The target is an Imm6 family immunity protein from Burkholderia.

Target sequence: MTYFKNTDLSKGFLQLVDMQCLDERPLWFAEERLLTDFVNKLMAMPWEKRVLSLLAMANRANETIKASHPESFEVCERALVACKDWLNGKPITPENLAFYLDADETKNPWMQESIFSGDPAGLNALAFMTMVIGHTAHLAYVNSGKSKYMSEIISEAGSNIFESIVEYGAPYGLAEFIK

Starting minibinder: MSKIEKVVKKFLEKFEKFAKFLKEIAKDPDKLKNPKTRRELKKRLFFFKLQFENFVIQVRRIEREEEEKKK

Modelled complex:
């Protein structure tokens, strides 16, 4: 196991390469062509249909953790409902949506991740929902003319996140919802 | 600029942003006593992992495309 001994940029890169080698989650390697096809579909979708489809997939992801992690299910449900409310025209601000990525574990799905130790399927669901919330927040900033005020992290949740969304979202009806 | 040079340059930009954040913590490690700072680190680490995974995917795609051209 490799550890980072200083803050030099080159040493940081080597440590992150080692993290990838130790990650139990498989990458796209066996399905890269199919991954690319779905990414292209996401890019081509009108943004309203994209968010609606991704939220449907996120609901499925949340159902997979409901029995085993009911408190985490409720935290995620509230965040997804806020995304749906925004999509439906309720007065939810981009900052309100982004806060679901900045809050503590009572509101932020990803801050629940430690509960999922030994549960890779649950971690995948949690990560996918986090990405969908991030993309929804990104679009909220763009659509309200606030793109210059979004954080660096929210700015990366635009089209740059689509490969990750496809990879993590595959179990949750990807082929059914992304056409 | 070649496809691989573009991919590496784009990833390096993201890597440098994350490294800048880590350097700020290294200059003042007491910041980690603040729960808000620990949450920010966790969030930035999550997104950086995704960026790195995407970099690997893009490199593998370019390698495959080059092998297909040689066929």
């Amino acid at each position: 196991m490799t550890y980072f001994k200083n803050t030099d940029l080159s040493k940081g890169f080597l440590q992150l390469v080692d993290m990838q080698c130790l990650d139990e989650r498989p990458l796209w390697f066996a399905e890269e062509r199919l991954l690319t096809d779905f990414v292209n579909k996401l890019m081509a979708m009108p943004w309203e249909k994209r968010v609606l489809s991704l939220l449907a997939m996120a609901n499925r992801a949340n159902e997979t953790i409901k029995a085993s992690h009911p408190e985490s299910f409720e935290v995620c449900e509230r965040a997804l409902v806020a995304c749906k409310d925004w999509l439906n025209g309720k007065p939810i601000t981009p900052e309100n949506l982004a806060f679901y990525l900045d809050a503590d574990e009572t509101k932020n799905p990803w801050m629940q991740e430690s509960i999922f130790s030994g549960d890779p399927a649950g971690l995948n669901a949690l990560a996918f929902m986090t990405m969908v919330i991030g993309h929804t927040a990104h679009l909220a900033y763009v659509n309200s003319g606030k793109s210059k005020y979004m954080s660096e992290i929210i700015s990366e949740a635009g089209s740059n996140i689509f490969e990750s969304i496809v990879e993590y979202g595959a179990p949750y009806g990807l082929a059914e919802f992304i056409k | 600029m070649s496809k691989i040079e573009k991919v590496v340059k784009k990833f390096l930009e993201k890597f440098e942003k994350f490294a800048k954040f880590l350097k700020e913590i290294a200059k003042d490690p007491d910041k980690l006593k603040n729960p808000k700072t620990r949450r920010e680190l966790k969030k930035r680490l999550f997104f950086f992992k995704l960026q790195f995974e995407n970099f690997v995917i893009q490199v593998r795609r370019i390698e495959r495309e080059e092998e297909e051209k040689k066929k």

All structures and binding effects here are computed rather than measured, so they may be mistaken.

## Mutant 1

Is any binding penalty predicted from L50A/R60A? Yes, a large one, with no reliable bound structure. The binder's L50, on helix 3, nestles against target M131, I161, S164 and Y168, while its R60 has no steady partner. Alanine probably leaves that largely hydrophobic patch underfilled, though the mutations are not tested separately.

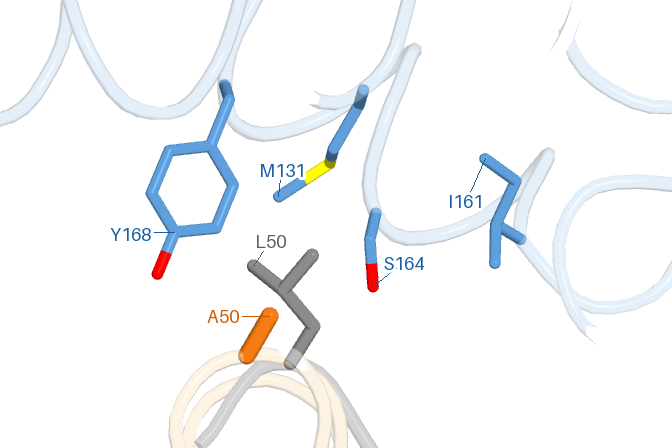
L50A beside target M131, I161, S164 and Y168, with the old side chain gray, the new one orange and target residues blue. Each close-up shows one of several predicted models, with close polar atoms joined by dashes; only those that persist from model to model count as bonds in the text.

## Mutant 2

Does F11S/K43L impair binding? No, predicted binding stays intact. On helix 1, S11 loses the phenylalanine's contact with target F13. On helix 3, L43 gives up a salt bridge to target D102, keeps L101 and I153, and adds W110 and M111. The binder shifts, and the new hydrophobic packing may offset the losses.

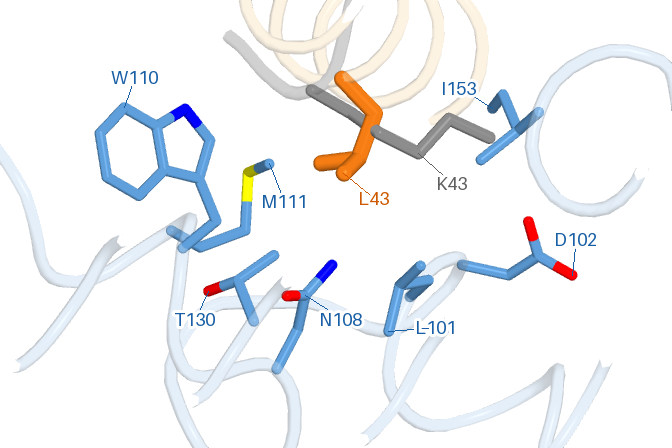
K43L among target L101, D102, W110, M111 and I153.

## Mutant 3

Does binding get better or worse with L45T/E53F/N54S? Much worse, the prediction says, and no dependable pose emerges. These helix 3 mutations remove hydrogen bonds from E53 to target Y168 and from N54 to target N160 and S164. The binder's L45 has no steady target contact, but threonine could weaken its helix.

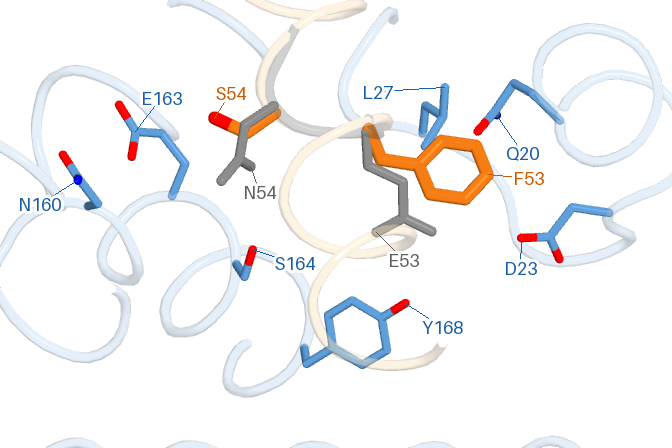
E53F/N54S laid onto the earlier pose, near target N160, S164 and Y168.

## Mutant 4

Would K14L/R60Y strengthen the binder's grip? No, the modelled grip weakens. L14, on helix 1, still touches target E156 but cannot form lysine's salt bridge, and Y60 finds no steady partner. The binder shifts, losing contacts with target F13, I153 and I161. Either mutation could be responsible.

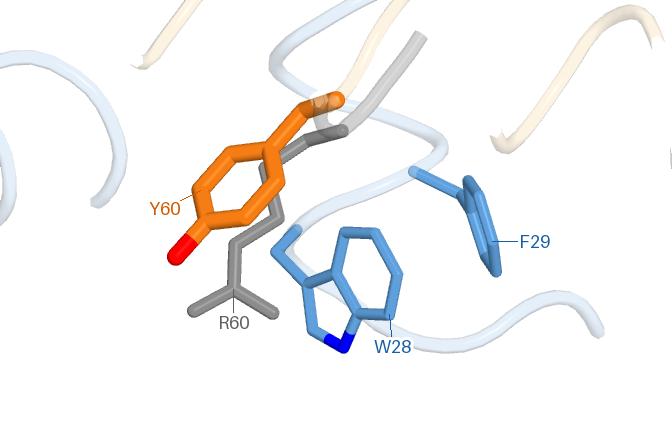
R60Y near target W28 and F29.

## Mutant 5

What's the likely effect of E16K/K17S/I57V? A large predicted loss, without a trustworthy pose. On helix 1, E16 has no steady target contact and K17 only grazes target E152; on helix 3, I57 rests against target L35. Such modest contacts don't explain so large a drop.

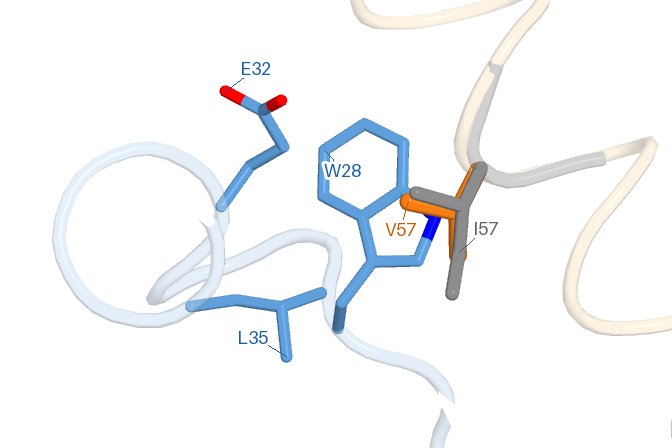
I57V laid onto the earlier pose, near target W28, E32 and L35.

## Mutant 6

Is R39L/E40D/L50A likely to strengthen binding? No, it probably weakens it severely, and the model cannot place the binder reliably. Leucine cannot make R39's hydrogen bond to the backbone of target D102, and D40 keeps a negative charge where E40 already sits near that aspartate. L50A appears in another large loss, adding to the suspicion against it.

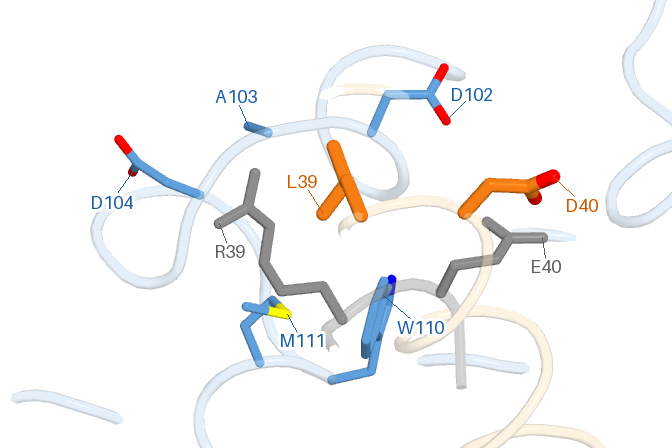
R39L/E40D near target D102, A103, D104 and M111.

## Mutant 7

Is any binding penalty expected from K14Y/R60H? Yes, a penalty. Y14 stays against target E156 and trades the salt bridge for a hydrogen bond to target N160, while H60 just brushes target E32. The pose shifts again. Both mutants with a ring at binder position 60 fare worse, but both also change position 14.

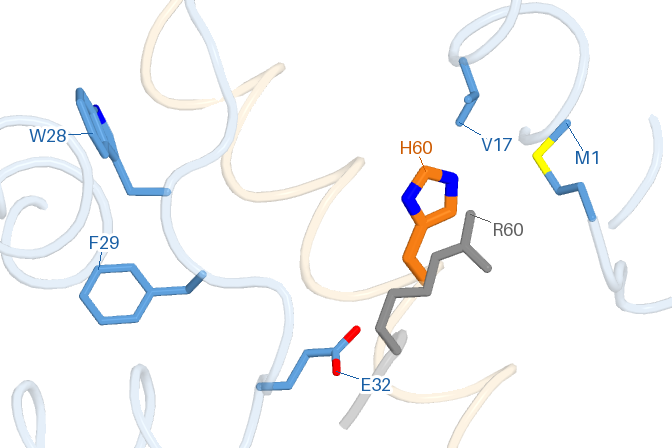
R60H near target W28, F29 and E32.

## Mutant 8

Does E40R/F48W/E53I impair binding? Yes, predicted binding is badly impaired, with no convincing pose. R40 should relieve the repulsion with target D102, but I53 cannot hydrogen bond to target Y168, and W48 adds bulk at a helix 3 position with no steady contact. The culprit is unclear.

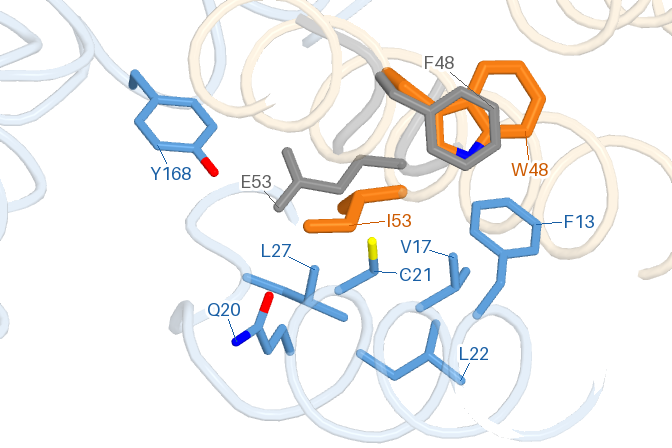
E53I/F48W laid onto the earlier pose, near target F13, Q20 and Y168.

## Mutant 9

Does binding get better or worse with E16D/N54S? Better, according to the prediction, making this the best design so far and the base for what follows. Binder position 16 still has no steady contact. S54 loses asparagine's hydrogen bonds to target N160 and S164, and only lightly touches N160 and E163. The contacts don't explain the gain, though a smaller side chain might ease the accompanying shift in pose.

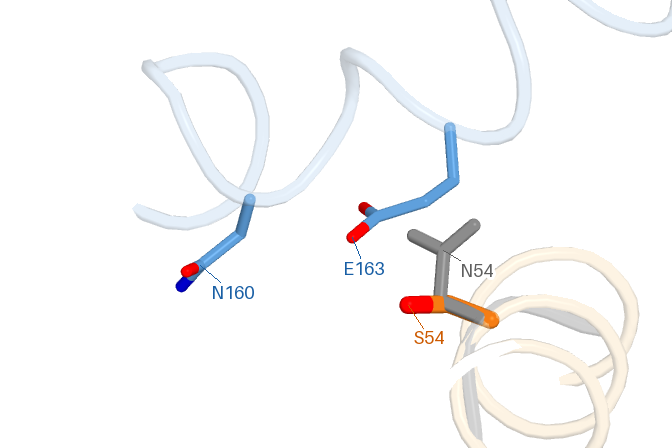
N54S near target N160 and E163, with the old binder laid onto the new pose.

## Mutant 10

Would K43I/E53F/R60A strengthen the grip? Yes, the computed grip strengthens, and these mutations carry forward in the best design so far. I43 drops target L101 and the D102 salt bridge, packing against W110 and I153. F53 gives up target Y168, removes a negative charge near E167, and lies against L35, E163, S164 and E167. A60 meets target E32 instead of C21 and W28 as the binder shifts.

Less repulsion and more nonpolar packing plausibly help, though no single mutation can take the credit. With E53F, N54S and R60A now accommodated, L45T and L50A look likelier causes of the losses in mutants 3 and 1.

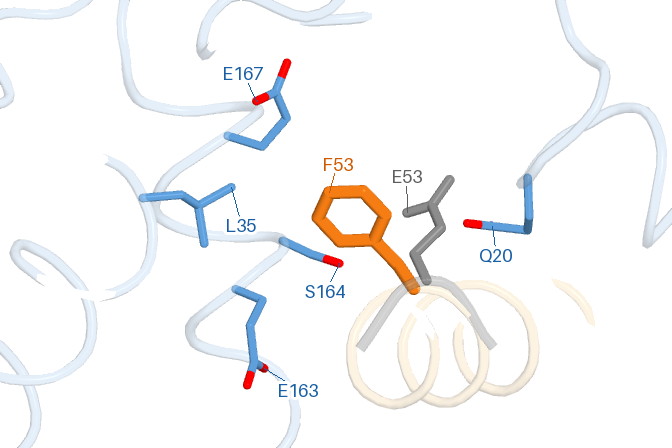
E53F near target L35, E163, S164 and E167, with the old binder laid onto the new pose.

## Mutant 11

What's the likely effect of K42W/R44Y? Likely a steep loss in binding, with no reliable pose. On helix 3, K42 lies against target W110 and M111 and forms a salt bridge with E113, while R44 lies against target E152 and I153. Bulky, neutral rings may suit these acidic surroundings less well than flexible, positive side chains.

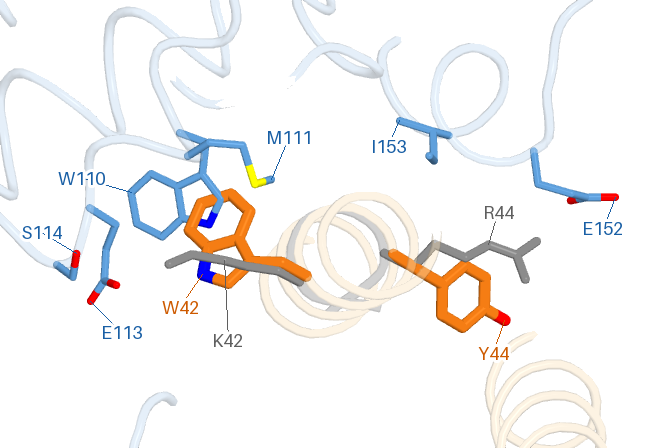
K42W/R44Y laid onto the earlier pose, near target W110, E113, E152 and I153.

## Mutant 12

Is A19S/F52L likely to strengthen binding? No, it is probably neutral, so neither mutation is kept. Position 19, on helix 1, has no steady contact either way. On helix 3, L52 loses the phenylalanine's packing against target Q20 and C21, suggesting that this contact contributes little.

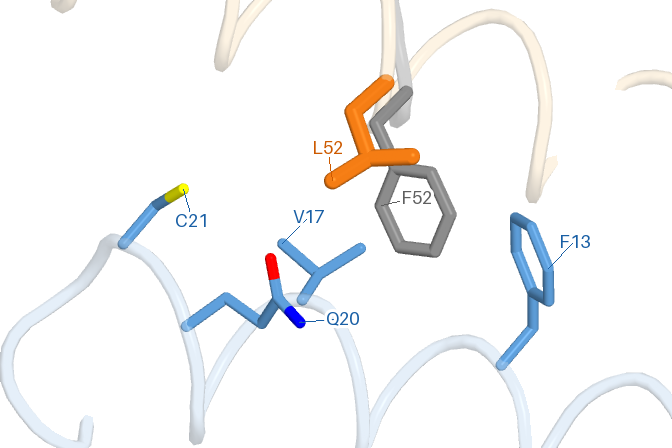
F52L near target F13, V17, Q20 and C21.

## Mutant 13

Is any binding penalty predicted from K14V/Q51N/V56Q? None, and no bonus either, so the best design so far stands. V14 touches target E156 without a salt bridge. On helix 3, N51 keeps hydrogen bonds to target N160 and the E156 backbone but loses the E156 side chain, and Q56 grazes target M1. The binder's K14 salt bridge looks dispensable here.

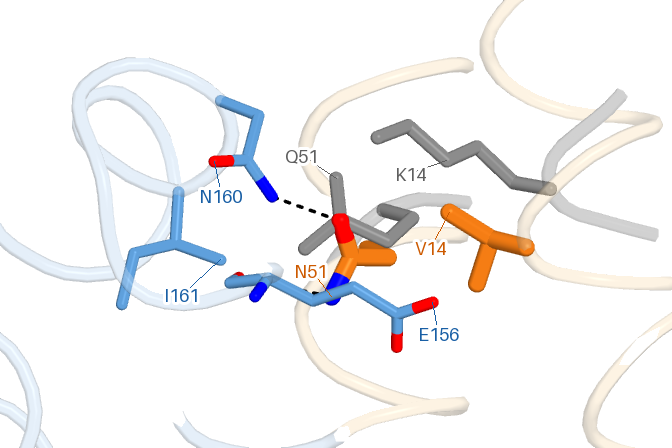
Q51N/K14V near target E156, N160 and I161.

## Mutant 14

Does L22H/P29S/D30V impair binding? Yes, predicted binding falls sharply and the binder adopts a different pose. Position 22 on helix 1 and positions 29 and 30 on helix 2 have no steady target contact before or after. Contacts cannot explain this, but the mutations may disturb the fold that presents helix 3.

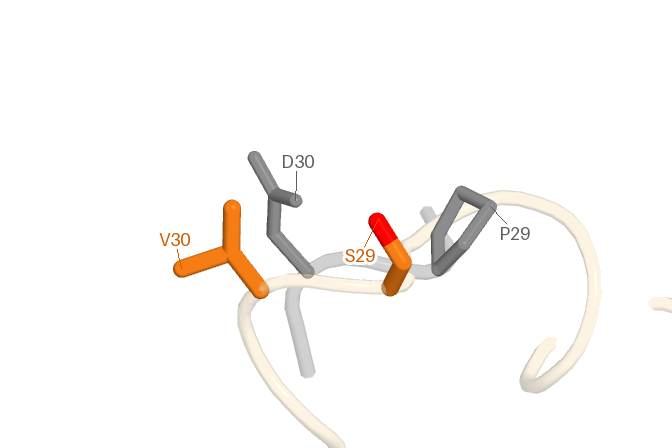
P29S/D30V with the old binder laid onto the new pose and no target residue close enough to draw.

## Mutant 15

Does binding get better or worse with I4M/K17R/I43L? Most likely neither, and the mutant is set aside. M4, on helix 1, makes no steady contact. R17 keeps the salt bridge to target E152 and adds E156, while L43 adds target L101 and M111 to W110 and I153. Extra contacts need not improve the prediction, and either hydrophobic residue seems to suit position 43.

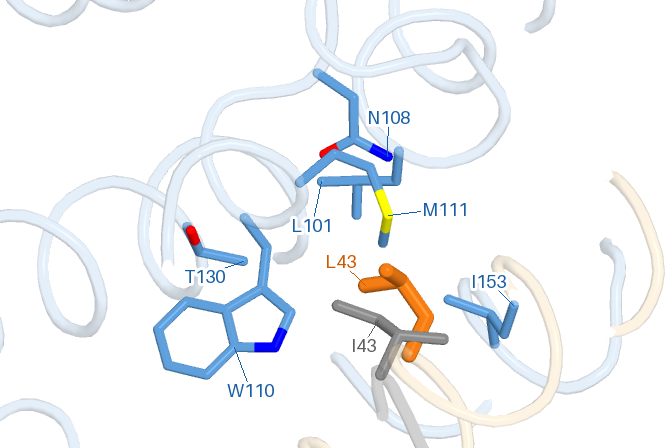
I43L among target L101, W110, M111 and I153.

## Mutant 16

Would K17R/I57V strengthen the grip? No, modelled binding stays roughly where it was, and nothing carries forward. This time R17 only skims target E152 and E156, losing the salt bridge. The shorter V57 leaves target L35 but stays against E163. Both contacts appear expendable in this design.

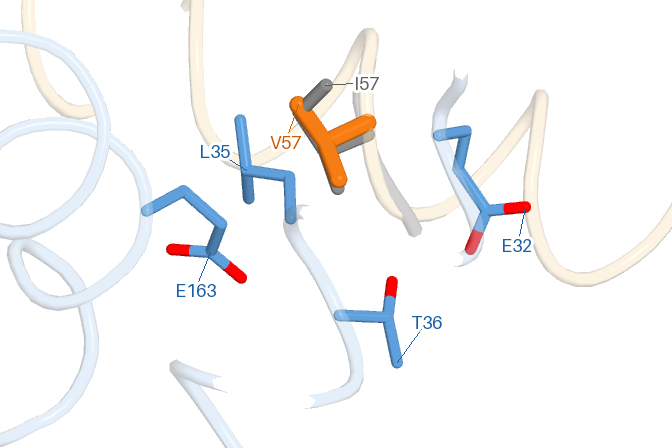
I57V near target E32, L35, T36 and E163.

## Mutant 17

What's the likely effect of K42A/F46E? A heavy predicted loss, with no credible pose. Alanine removes K42's packing and its salt bridge to target E113. F46, on helix 3, sits among target W110, A127, T130 and M131, a mostly nonpolar pocket where glutamate's charge would be costly to bury. Either change could do the damage.

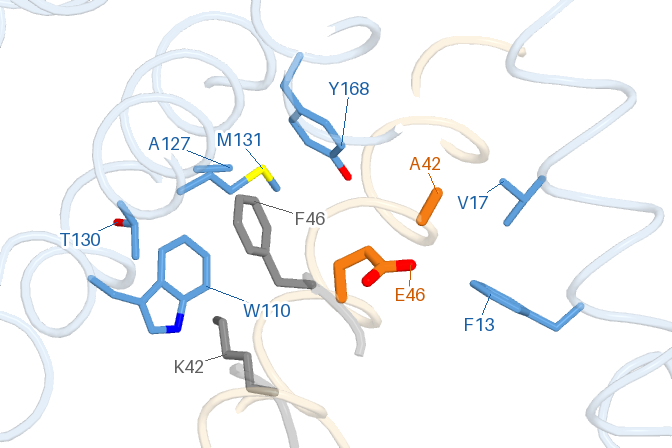
F46E/K42A near target W110, A127, T130 and M131.

## Mutant 18

Is K14L/I25A/L50V likely to strengthen binding? No, it is probably neutral and is not adopted. L14 stays against target E156 without the salt bridge, and position 25 on helix 1 still has no steady contact. V50 keeps target M131, I161 and S164 and adds a backbone hydrogen bond to S164, so valine may supply bulk that alanine lacks. Tolerating K14L here also casts suspicion on R60Y in mutant 4, although the background differs.

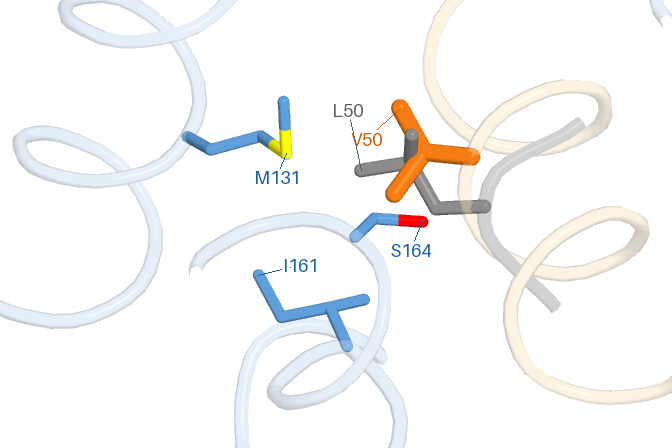
L50V against target M131, I161 and S164.

## What this target wants

The best design overall is mutant 10, which carries E16D/K43I/E53F/N54S/R60A and is predicted to bind better than the start.

Final sequence: MSKIEKVVKKFLEKFDKFAKFLKEIAKDPDKLKNPKTRRELKIRLFFFKLQFFSFVIQVARIEREEEEKKK

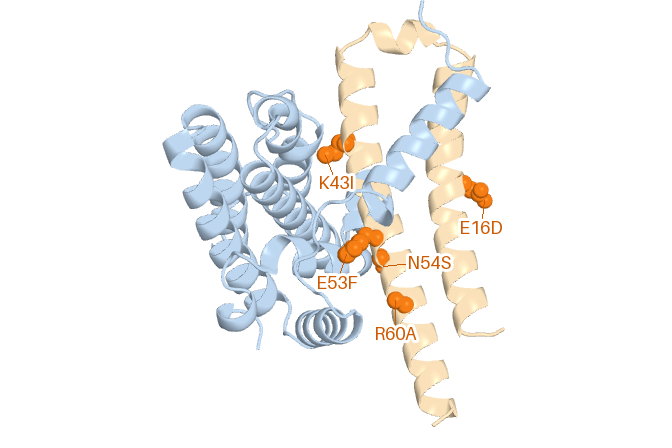
The final complex, with the target pale blue, the binder pale orange and side chains that differ from the start as orange spheres.

The predictions favor a hydrophobic face on the binder's helix 3. Keep F46 in the pocket by target W110 and M131, and F47 against target L101, I153 and A157, though F47 is never varied. Use leucine or valine at position 50, isoleucine or leucine at 43, and phenylalanine at 53, near target L35 and E167.

Around that face, the predictions favor positive K42 and R44 beside target E113 and E152, an amide at 51 for hydrogen bonds to target E156 and N160, and small residues at 54 and 60. Binder positions 14, 17, 52 and 57 tolerate some substitution in the improved design.

Avoid charge at 46, alanine at 50, and rings at 42, 44 or 60, bearing in mind that each warning comes from combined mutations. Take care also with binder positions 22, 29, 30 and 45, which may matter to predicted binding without steadily touching the target.